# Side-chain swaps in an antibody Fv designed against ApaG

Target, protein ApaG from Gammaproteobacteria: MSSGDIRITTVPHYLAEHSTPDEQNYVFAYTITIQNHGSASVQLLSRRWLITDANGKVLEVEGEGVVGEQPNIAPGAVFTYTSGVNLATPLGVMEGSYRLVKQDGSEFDTPIAPFRLSLPNLIN

Starting antibody Fv: VH: QITLKESGPTLVKPTQTLTLTCTFSGFDSDDDGVGVSWIRQPPGKALEWLASIMGKDDKFYNPSLKSRLTVTKDTSKNQVVLTMTNMDPVDTATYYCARGIGLYFDYWGQGTLVTVSS VL: DIQMTQSPSSLSTSVGDRVTITCRASQDISEYLAWYQQKPGKAPKLLIYDASNLQSGVASRFSGSGSGTDFTFTISSLQPEDVATYFCQQDLRLPPTFGQGTKLEIK

Predicted structure:
Amino acid sequence: MSSGDIRITTVPHYLAEHSTPDEQNYVFAYTITIQNHGSASVQLLSRRWLITDANGKVLEVEGEGVVGEQPNIAPGAVFTYTSGVNLATPLGVMEGSYRLVKQDGSEFDTPIAPFRLSLPNLIN
Amino acid sequence: QITLKESGPTLVKPTQTLTLTCTFSGFDSDDDGVGVSWIRQPPGKALEWLASIMGKDDKFYNPSLKSRLTVTKDTSKNQVVLTMTNMDPVDTATYYCARGIGLYFDYWGQGTLVTVSS
Amino acid sequence: DIQMTQSPSSLSTSVGDRVTITCRASQDISEYLAWYQQKPGKAPKLLIYDASNLQSGVASRFSGSGSGTDFTFTISSLQPEDVATYFCQQDLRLPPTFGQGTKLEIK
Repeated sequence: MSSGDIRITTVPHYLAEHSTPDEQNYVFAYTITIQNHGSASVQLLSRRWLITDANGKVLEVEGEGVVGEQPNIAPGAVFTYTSGVNLATPLGVMEGSYRLVKQDGSEFDTPIAPFRLSLPNLIN
Repeated sequence: QITLKESGPTLVKPTQTLTLTCTFSGFDSDDDGVGVSWIRQPPGKALEWLASIMGKDDKFYNPSLKSRLTVTKDTSKNQVVLTMTNMDPVDTATYYCARGIGLYFDYWGQGTLVTVSS
Repeated sequence: DIQMTQSPSSLSTSVGDRVTITCRASQDISEYLAWYQQKPGKAPKLLIYDASNLQSGVASRFSGSGSGTDFTFTISSLQPEDVATYFCQQDLRLPPTFGQGTKLEIK
């Protein structure tokens, strides 16, 4: 069982009603879907985020679980959650990893591909 | 319809300051997620992003050129102004203004060639 | 800065041929890649955004694919009006950066 058996999908959303652009505070939600394509159950132990704003300021966040949980994800199962982040700029990037553990106690990290935090683009 | 047009000098001497104006129409530059950007293209070379001004007054600059660039916006005139100090012959390029949605550019001005020579 | 490397630098082929241009990013940009067409003396024109999405008003013979670091731009059947320089651009991180371009000509 390797990190390649875990599929991670990210969907960011700008939260205009919670944002104050005049005060350089831009709030985003991001919905993460974690799908186990492997043959063994895994438990999500911790997360690590690198958050880069448009000025190049980097914030590193680490913590146990996600949204107060350390979910067990059975083979073929999916876990989905939504969390929030704020930036001083209307553009930024999030990337990171999850630390997972298999039933046999072995741990591995699975990368979270970078995704852009941005205001909605209206292309007519 | 959305349009952008660059205006300013076409010939600048080394060490002088370049000032270019982008006049645009057909969109609200203060809308969230909308920006006006300056991009240049030296003859025969790749495009290089210089600066963006997004929303009301969020300004972003190419780090390699940041000490030389200033971008400002006058929403009432639909104008964005780029100032670039200490011009050098290597800065000879066609300068474009473009509308950005995020970090890609869906509408471009025609461009203006700026030559830097003594 | 993320470097964008295109291949080939130039290409000469016949009307009706399938054209393939590649773009490689120096680091993972997920699907945050745009393709542009630039005809001589003209401003760039956006063709594709988010690696594979066709911009409104762009002919269906143009397509894009890829994610991560390796991307492909395709013209399914080359037309005379497609003579231009094509280039990719990553739009994940500041500064957004552009490939050097691929000059496309007809034999």

The site combines strands of ApaG, including V93, E95, F115 and R116, with loops carrying A54, P90, L91, P114 and the stretch from L119 to N124. At the start, the binder's light chain lies mainly against target V93, E95 and P114 to R116, while its heavy chain meets target Y26, A54, P90, L91 and the C-terminal stretch.

Binder residues are marked heavy or light and numbered sequentially along each chain. All structures and outcomes described here are computed predictions, unverified by experiment.

## 1. Heavy K56V

Heavy K56, in CDR-H2, only grazes target D22. When introduced into this binder, K56V has no appreciable effect on predicted binding. The valine makes no lasting contact, and the lysine's nearness to an acid appears to be worth little. The starting design is retained.

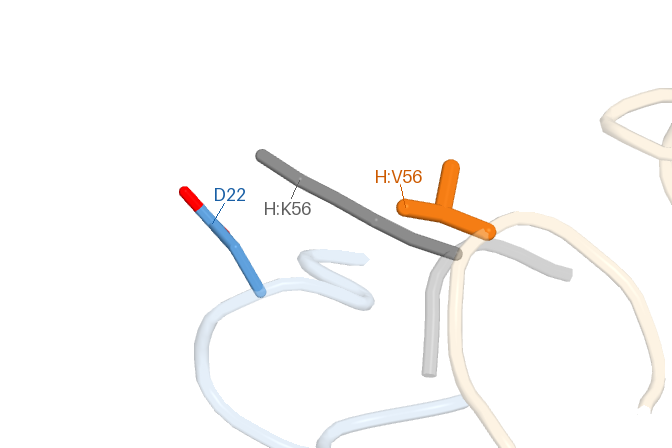
Heavy K56V beside target D22, with the old side chain in gray, the new one in orange and the target residue in blue. Throughout, dashed lines are the polar contacts of just the one model drawn; the text counts only contacts that most of the models share.

## 2. Heavy G100S

Heavy G100, in CDR-H3, has no stable contact with the target. The G100S form of the binder is predicted to grip the target more tightly.

The serine has no stable contact either, but heavy D31 now rests against target L122, and heavy F60 reaches target L91. The benefit may be indirect, since replacing glycine restricts a loop's flexibility, but the contacts do not establish a mechanism. The swap is carried forward.

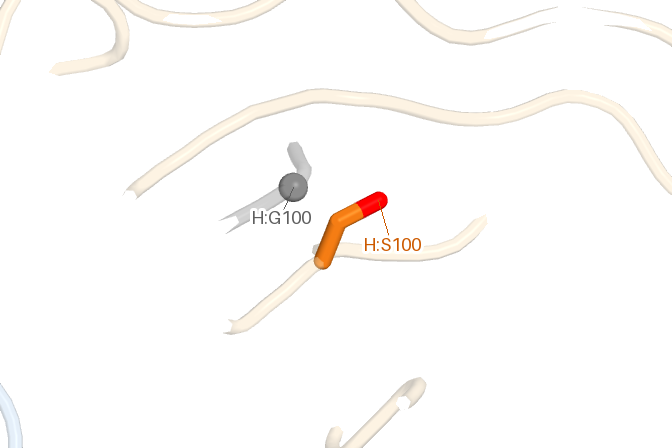
Heavy G100S, with no target residue near enough to be drawn.

## 3. Light L92Y

Light L92, in CDR-L3, sits among target V93, P114, F115 and R116. With L92Y, predicted binding goes down sharply. The variant cannot be placed on the target with confidence, so its contacts are unknown. A rigid aromatic ring is plausibly too large for the space that leucine fills. The leucine stays.

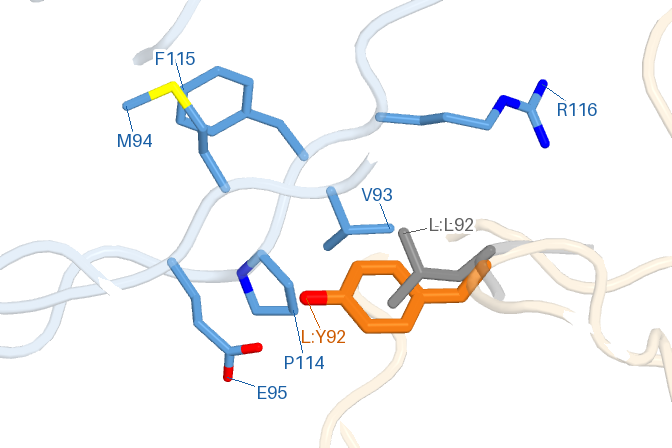
Light L92Y overlaid on the earlier design's pose, with target V93, M94, E95, P114, F115 and R116.

## 4. Heavy F60V

Heavy F60, in CDR-H2, covers a nonpolar patch formed by target A54, P90 and L91. For F60V, the computed call is worse. Valine keeps only the contact with target L91, and a new one between heavy D32 and target P120 does not compensate. The smaller side chain probably cannot span the patch, and the swap is dropped.

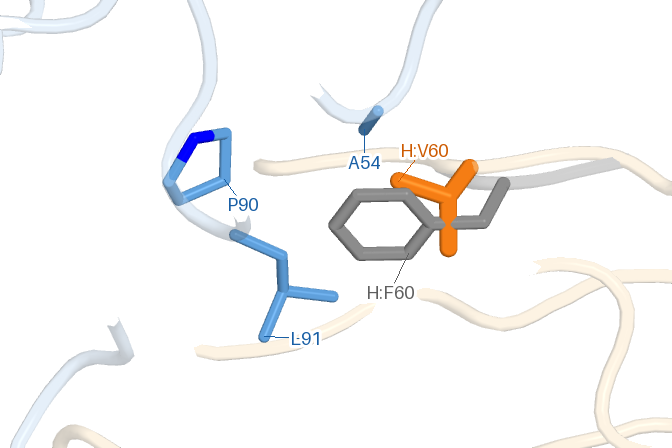
Heavy F60V with target A54, P90 and L91.

## 5. Heavy D32E and heavy G33F

In CDR-H1, heavy D32 lies against target L119, and heavy G33 skims target L119, P120 and N121. Once both swaps are made, the binder is expected to bind more loosely.

Heavy E32 touches and hydrogen-bonds to target Y14, while heavy F33 meets target Y14, F28, P90, L91, S118 and L119. Elsewhere, heavy D31 loses target L122, heavy F60 loses target L91, and the hydrogen bond of heavy Y104 moves from target N124 to N121. The added bulk may make its contacts by displacing others, although neither swap is isolated. Neither is kept.

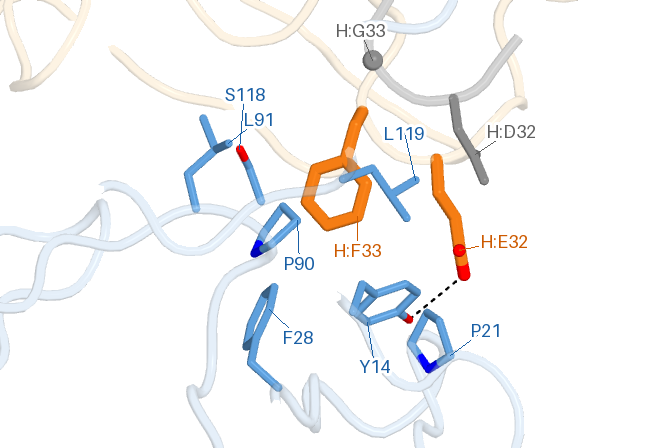
Heavy G33F and D32E with target Y14, P21, F28, P90, L91, S118 and L119.

## 6. Light S30L

Light S30, in CDR-L1, hydrogen-bonds to the backbone of target P114. When introduced into this binder, S30L severely impairs predicted binding, and no reliable bound arrangement emerges. Leucine lacks the hydroxyl and needs more room beside the target backbone, and either could account for the loss. The serine is retained.

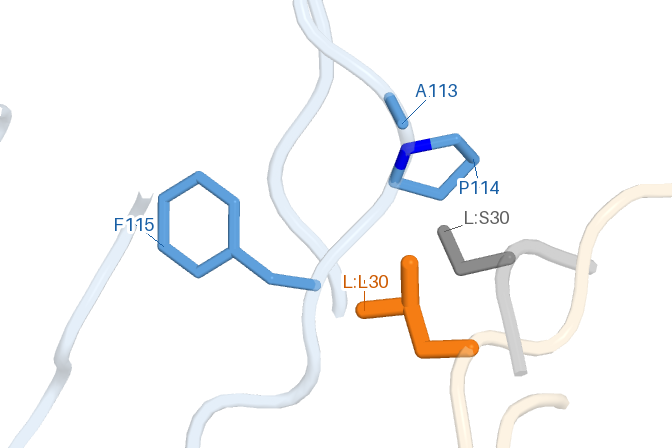
Light S30L with target A113, P114 and F115.

## 7. Light R93M

Light R93, in CDR-L3, leans on target V93 and forms a salt bridge with target E95. The R93M form is modelled to grip the target less tightly.

Methionine preserves the contact with target V93 but cannot pair with the acid. Heavy D32 also shifts from target L119 to P120. The missing charge is the likeliest cause, and the arginine stays.

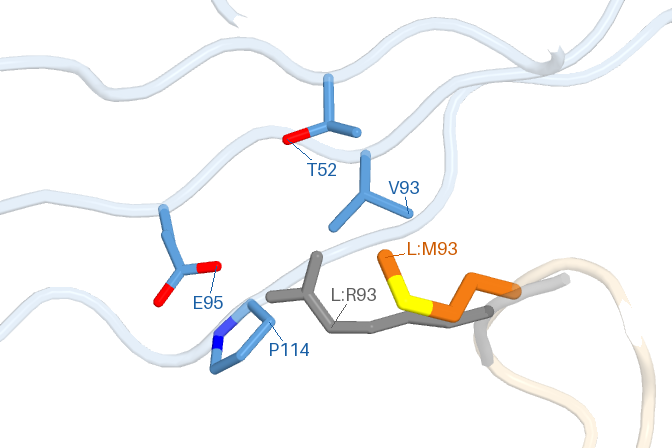
Light R93M with target T52, V93, E95 and P114.

## 8. Light L92W

This design puts tryptophan in place of light L92, the leucine nestled against target V93, P114, F115 and R116. With L92W, computed binding falls steeply. As with tyrosine, the binder's placement becomes uncertain. Both results suggest a size or shape limit that a large hydrophobic surface cannot overcome. The swap is discarded.

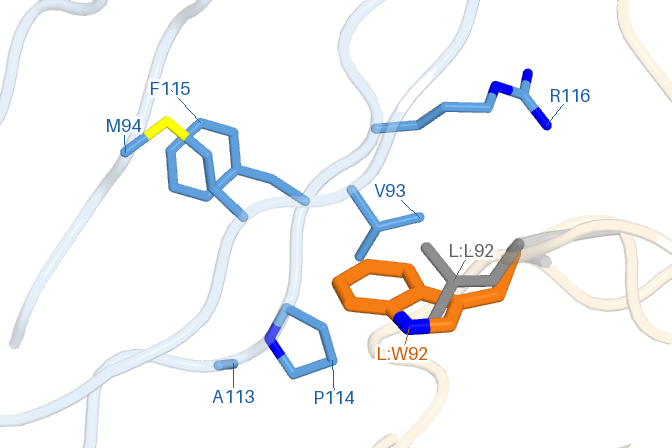
Light L92W overlaid on the earlier design's pose, with target V93, M94, A113, P114, F115 and R116.

## 9. Heavy F60I and heavy R99L

Heavy F60 spans target A54, P90 and L91, while heavy R99, in CDR-H3, touches target I123. For F60I with R99L, the predicted call is worse.

Heavy I60 holds only target A54, whereas heavy L99 still touches target I123. Heavy M54 gains contact with target L91, and heavy Y104 loses its hydrogen bond to target N124. Reduced coverage of the patch echoes heavy F60V, but this design alone cannot separate the swaps. The pair is not carried forward.

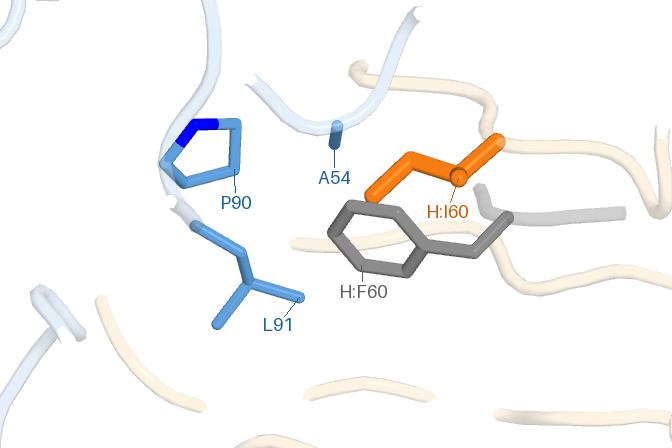
Heavy F60I with target A54, P90 and L91.

## 10. Light Y32F

Light Y32, in CDR-L1, lies against target F115 and R116 and hydrogen-bonds to the latter's backbone. Once Y32F is in place, the binder is predicted to bind more loosely.

The ring keeps both neighbours, but the hydrogen bond disappears. Heavy D31 also parts from target L122, and heavy Y104 loses its bond to target N124. Because only a hydroxyl is removed, that group probably helps fix the binder's position. The tyrosine stays.

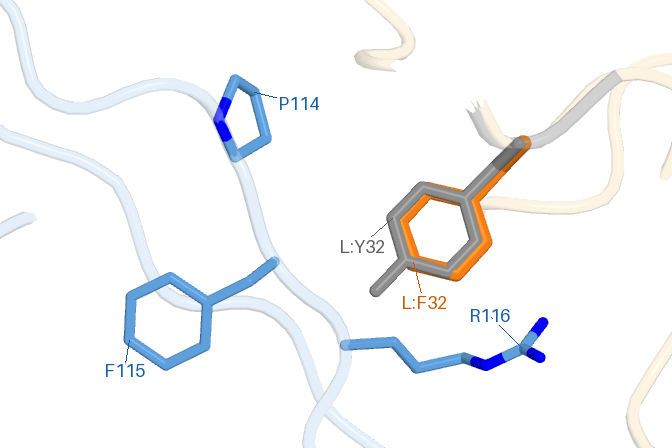
Light Y32F with target P114, F115 and R116.

## 11. Heavy R99L

Heavy R99, which touches target I123, is now swapped alone. When introduced into this binder, R99L leaves predicted binding about the same.

Leucine maintains that contact. Heavy M54 picks up target L91, heavy F60 trades target L91 for T89, and the links from heavy D31 to target L122 and from heavy Y104 to target N124 lapse. These shifts seem to cost little overall, which points to heavy F60I as the main liability in design 9. The best design so far still carries only heavy G100S.

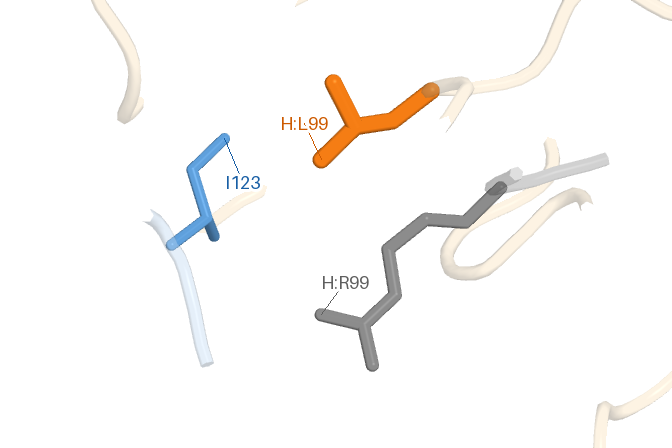
Heavy R99L with target I123.

## 12. Heavy D58T and light R93N

Heavy D58, in CDR-H2, rests on target P90, while light R93 touches target V93 and pairs with target E95. The form with both swaps is predicted to grip the target far less tightly.

Its pose is too uncertain for contacts to be read. Asparagine cannot supply the salt bridge, which probably contributes, as with light R93M. The share due to heavy D58T is unknown. Both swaps are dropped.

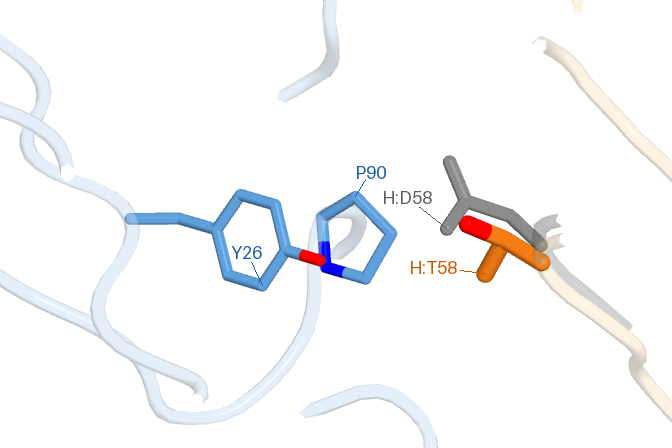
Heavy D58T overlaid on the earlier design's pose, with target Y26 and P90.

## 13. Heavy G102D

Heavy G102, in CDR-H3, only brushes target R116. With G102D, predicted binding goes up.

The aspartate lies against target R116, forms a salt bridge with it and hydrogen-bonds to target N121, although heavy D31 loses target L122. A short acidic side chain seems well suited here, engaging an arginine that light D91 already pairs with in the starting design. The swap joins heavy G100S in the best design so far.

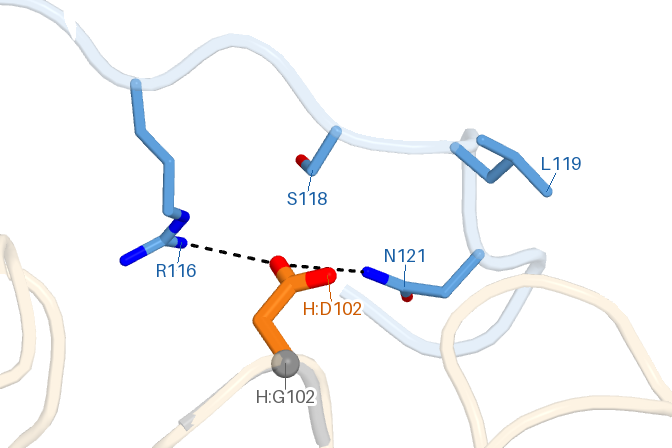
Heavy G102D with target R116, S118, L119 and N121.

## 14. Heavy F60L

Heavy F60 still covers target A54, P90 and L91 in the updated design. For F60L, the modelled call is worse.

Leucine makes only glancing contact with target A54 and L91. Heavy D102 loses its bond to target N121, light L92 leaves target F115, and light R93 leaves target V93. Taken with valine and isoleucine, this suggests that the patch needs the reach and flat face of a ring as well as nonpolar character. The phenylalanine is retained.

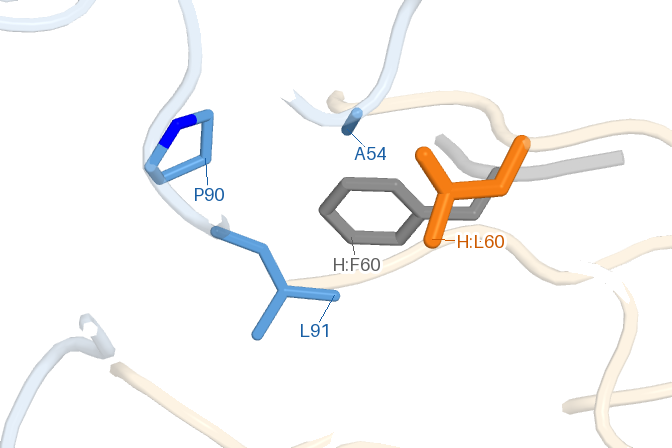
Heavy F60L with target A54, P90 and L91.

## 15. Light Y32T

Light Y32 sets its ring against target F115 and R116 and bonds to the latter's backbone. Once Y32T is made, the binder is expected to hold the target more loosely.

Threonine scarcely reaches target R116, and heavy D102 loses its bond to target N121. Alongside light Y32F, this implies that the position needs both a hydroxyl and a ring to deliver it. The swap is not kept.

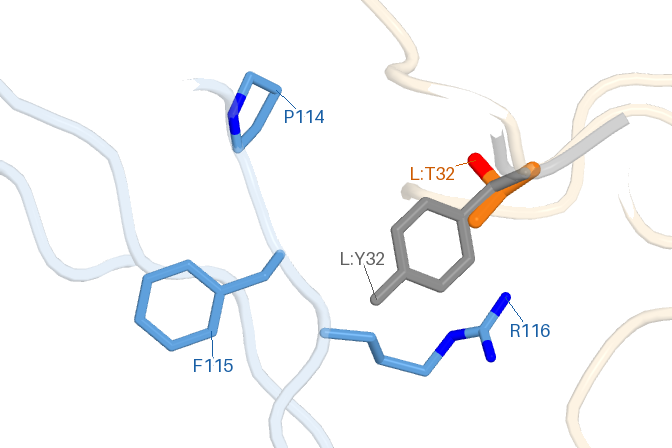
Light Y32T with target P114, F115 and R116.

## 16. Heavy L103G and light P96Y

Heavy L103, in CDR-H3, contacts target L91, while light P96, in CDR-L3, has no consistent target contact. When introduced together, L103G and P96Y improve predicted binding.

Heavy G103 makes no lasting contact, light Y96 only grazes target L91, and light L92 loses target F115, so the contacts do not explain the gain. Removing the leucine may make room for the tyrosine between the two chains, but neither swap can be credited alone. Both are carried forward.

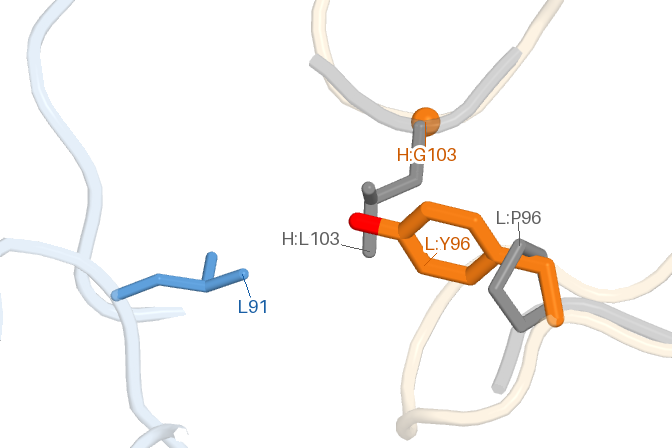
Heavy L103G and light P96Y with target L91.

## The resulting design

The best design overall carries heavy G100S, G102D and L103G with light P96Y. It is predicted to be far better than the start, and its interface is modelled with confidence.

Final sequence: VH: QITLKESGPTLVKPTQTLTLTCTFSGFDSDDDGVGVSWIRQPPGKALEWLASIMGKDDKFYNPSLKSRLTVTKDTSKNQVVLTMTNMDPVDTATYYCARSIDGYFDYWGQGTLVTVSS VL: DIQMTQSPSSLSTSVGDRVTITCRASQDISEYLAWYQQKPGKAPKLLIYDASNLQSGVASRFSGSGSGTDFTFTISSLQPEDVATYFCQQDLRLPYTFGQGTKLEIK

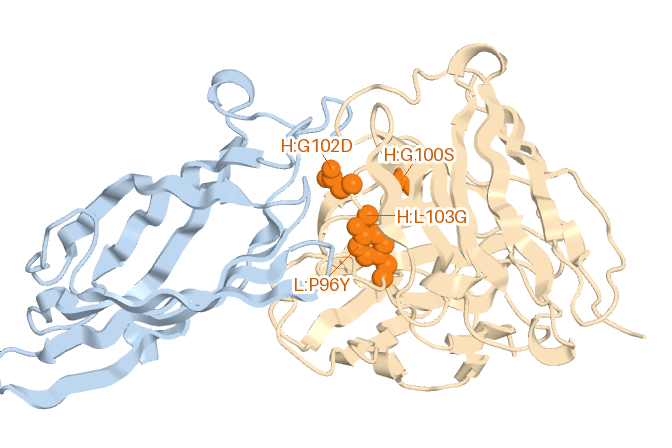
The whole final complex, with the target in pale blue, the binder in pale orange and the side chains that differ from the start as orange spheres.

## What ApaG wants from a binder

The predictions favor an interface built around target P114 to R116. Acids at light 91 and heavy 102 pair with target R116, while serine at light 30 and tyrosine at light 32 hydrogen-bond to the target backbone. Beside them, leucine suits light 92, and arginine at light 93 answers the charge of target E95.

On the nonpolar patch of target A54, P90 and L91, the predictions favor phenylalanine at heavy 60. They also favor serine at heavy 100 and the combination of glycine at heavy 103 with tyrosine at light 96, despite little direct target contact. Heavy 56 tolerates valine, and heavy 99 tolerates leucine.

The changes to avoid, as modelled, are large aromatics at light 92, leucine at light 30, smaller aliphatic side chains at heavy 60, loss of the ring or hydroxyl at light 32, loss of the charge at light 93, and added bulk at heavy 32 and 33 together.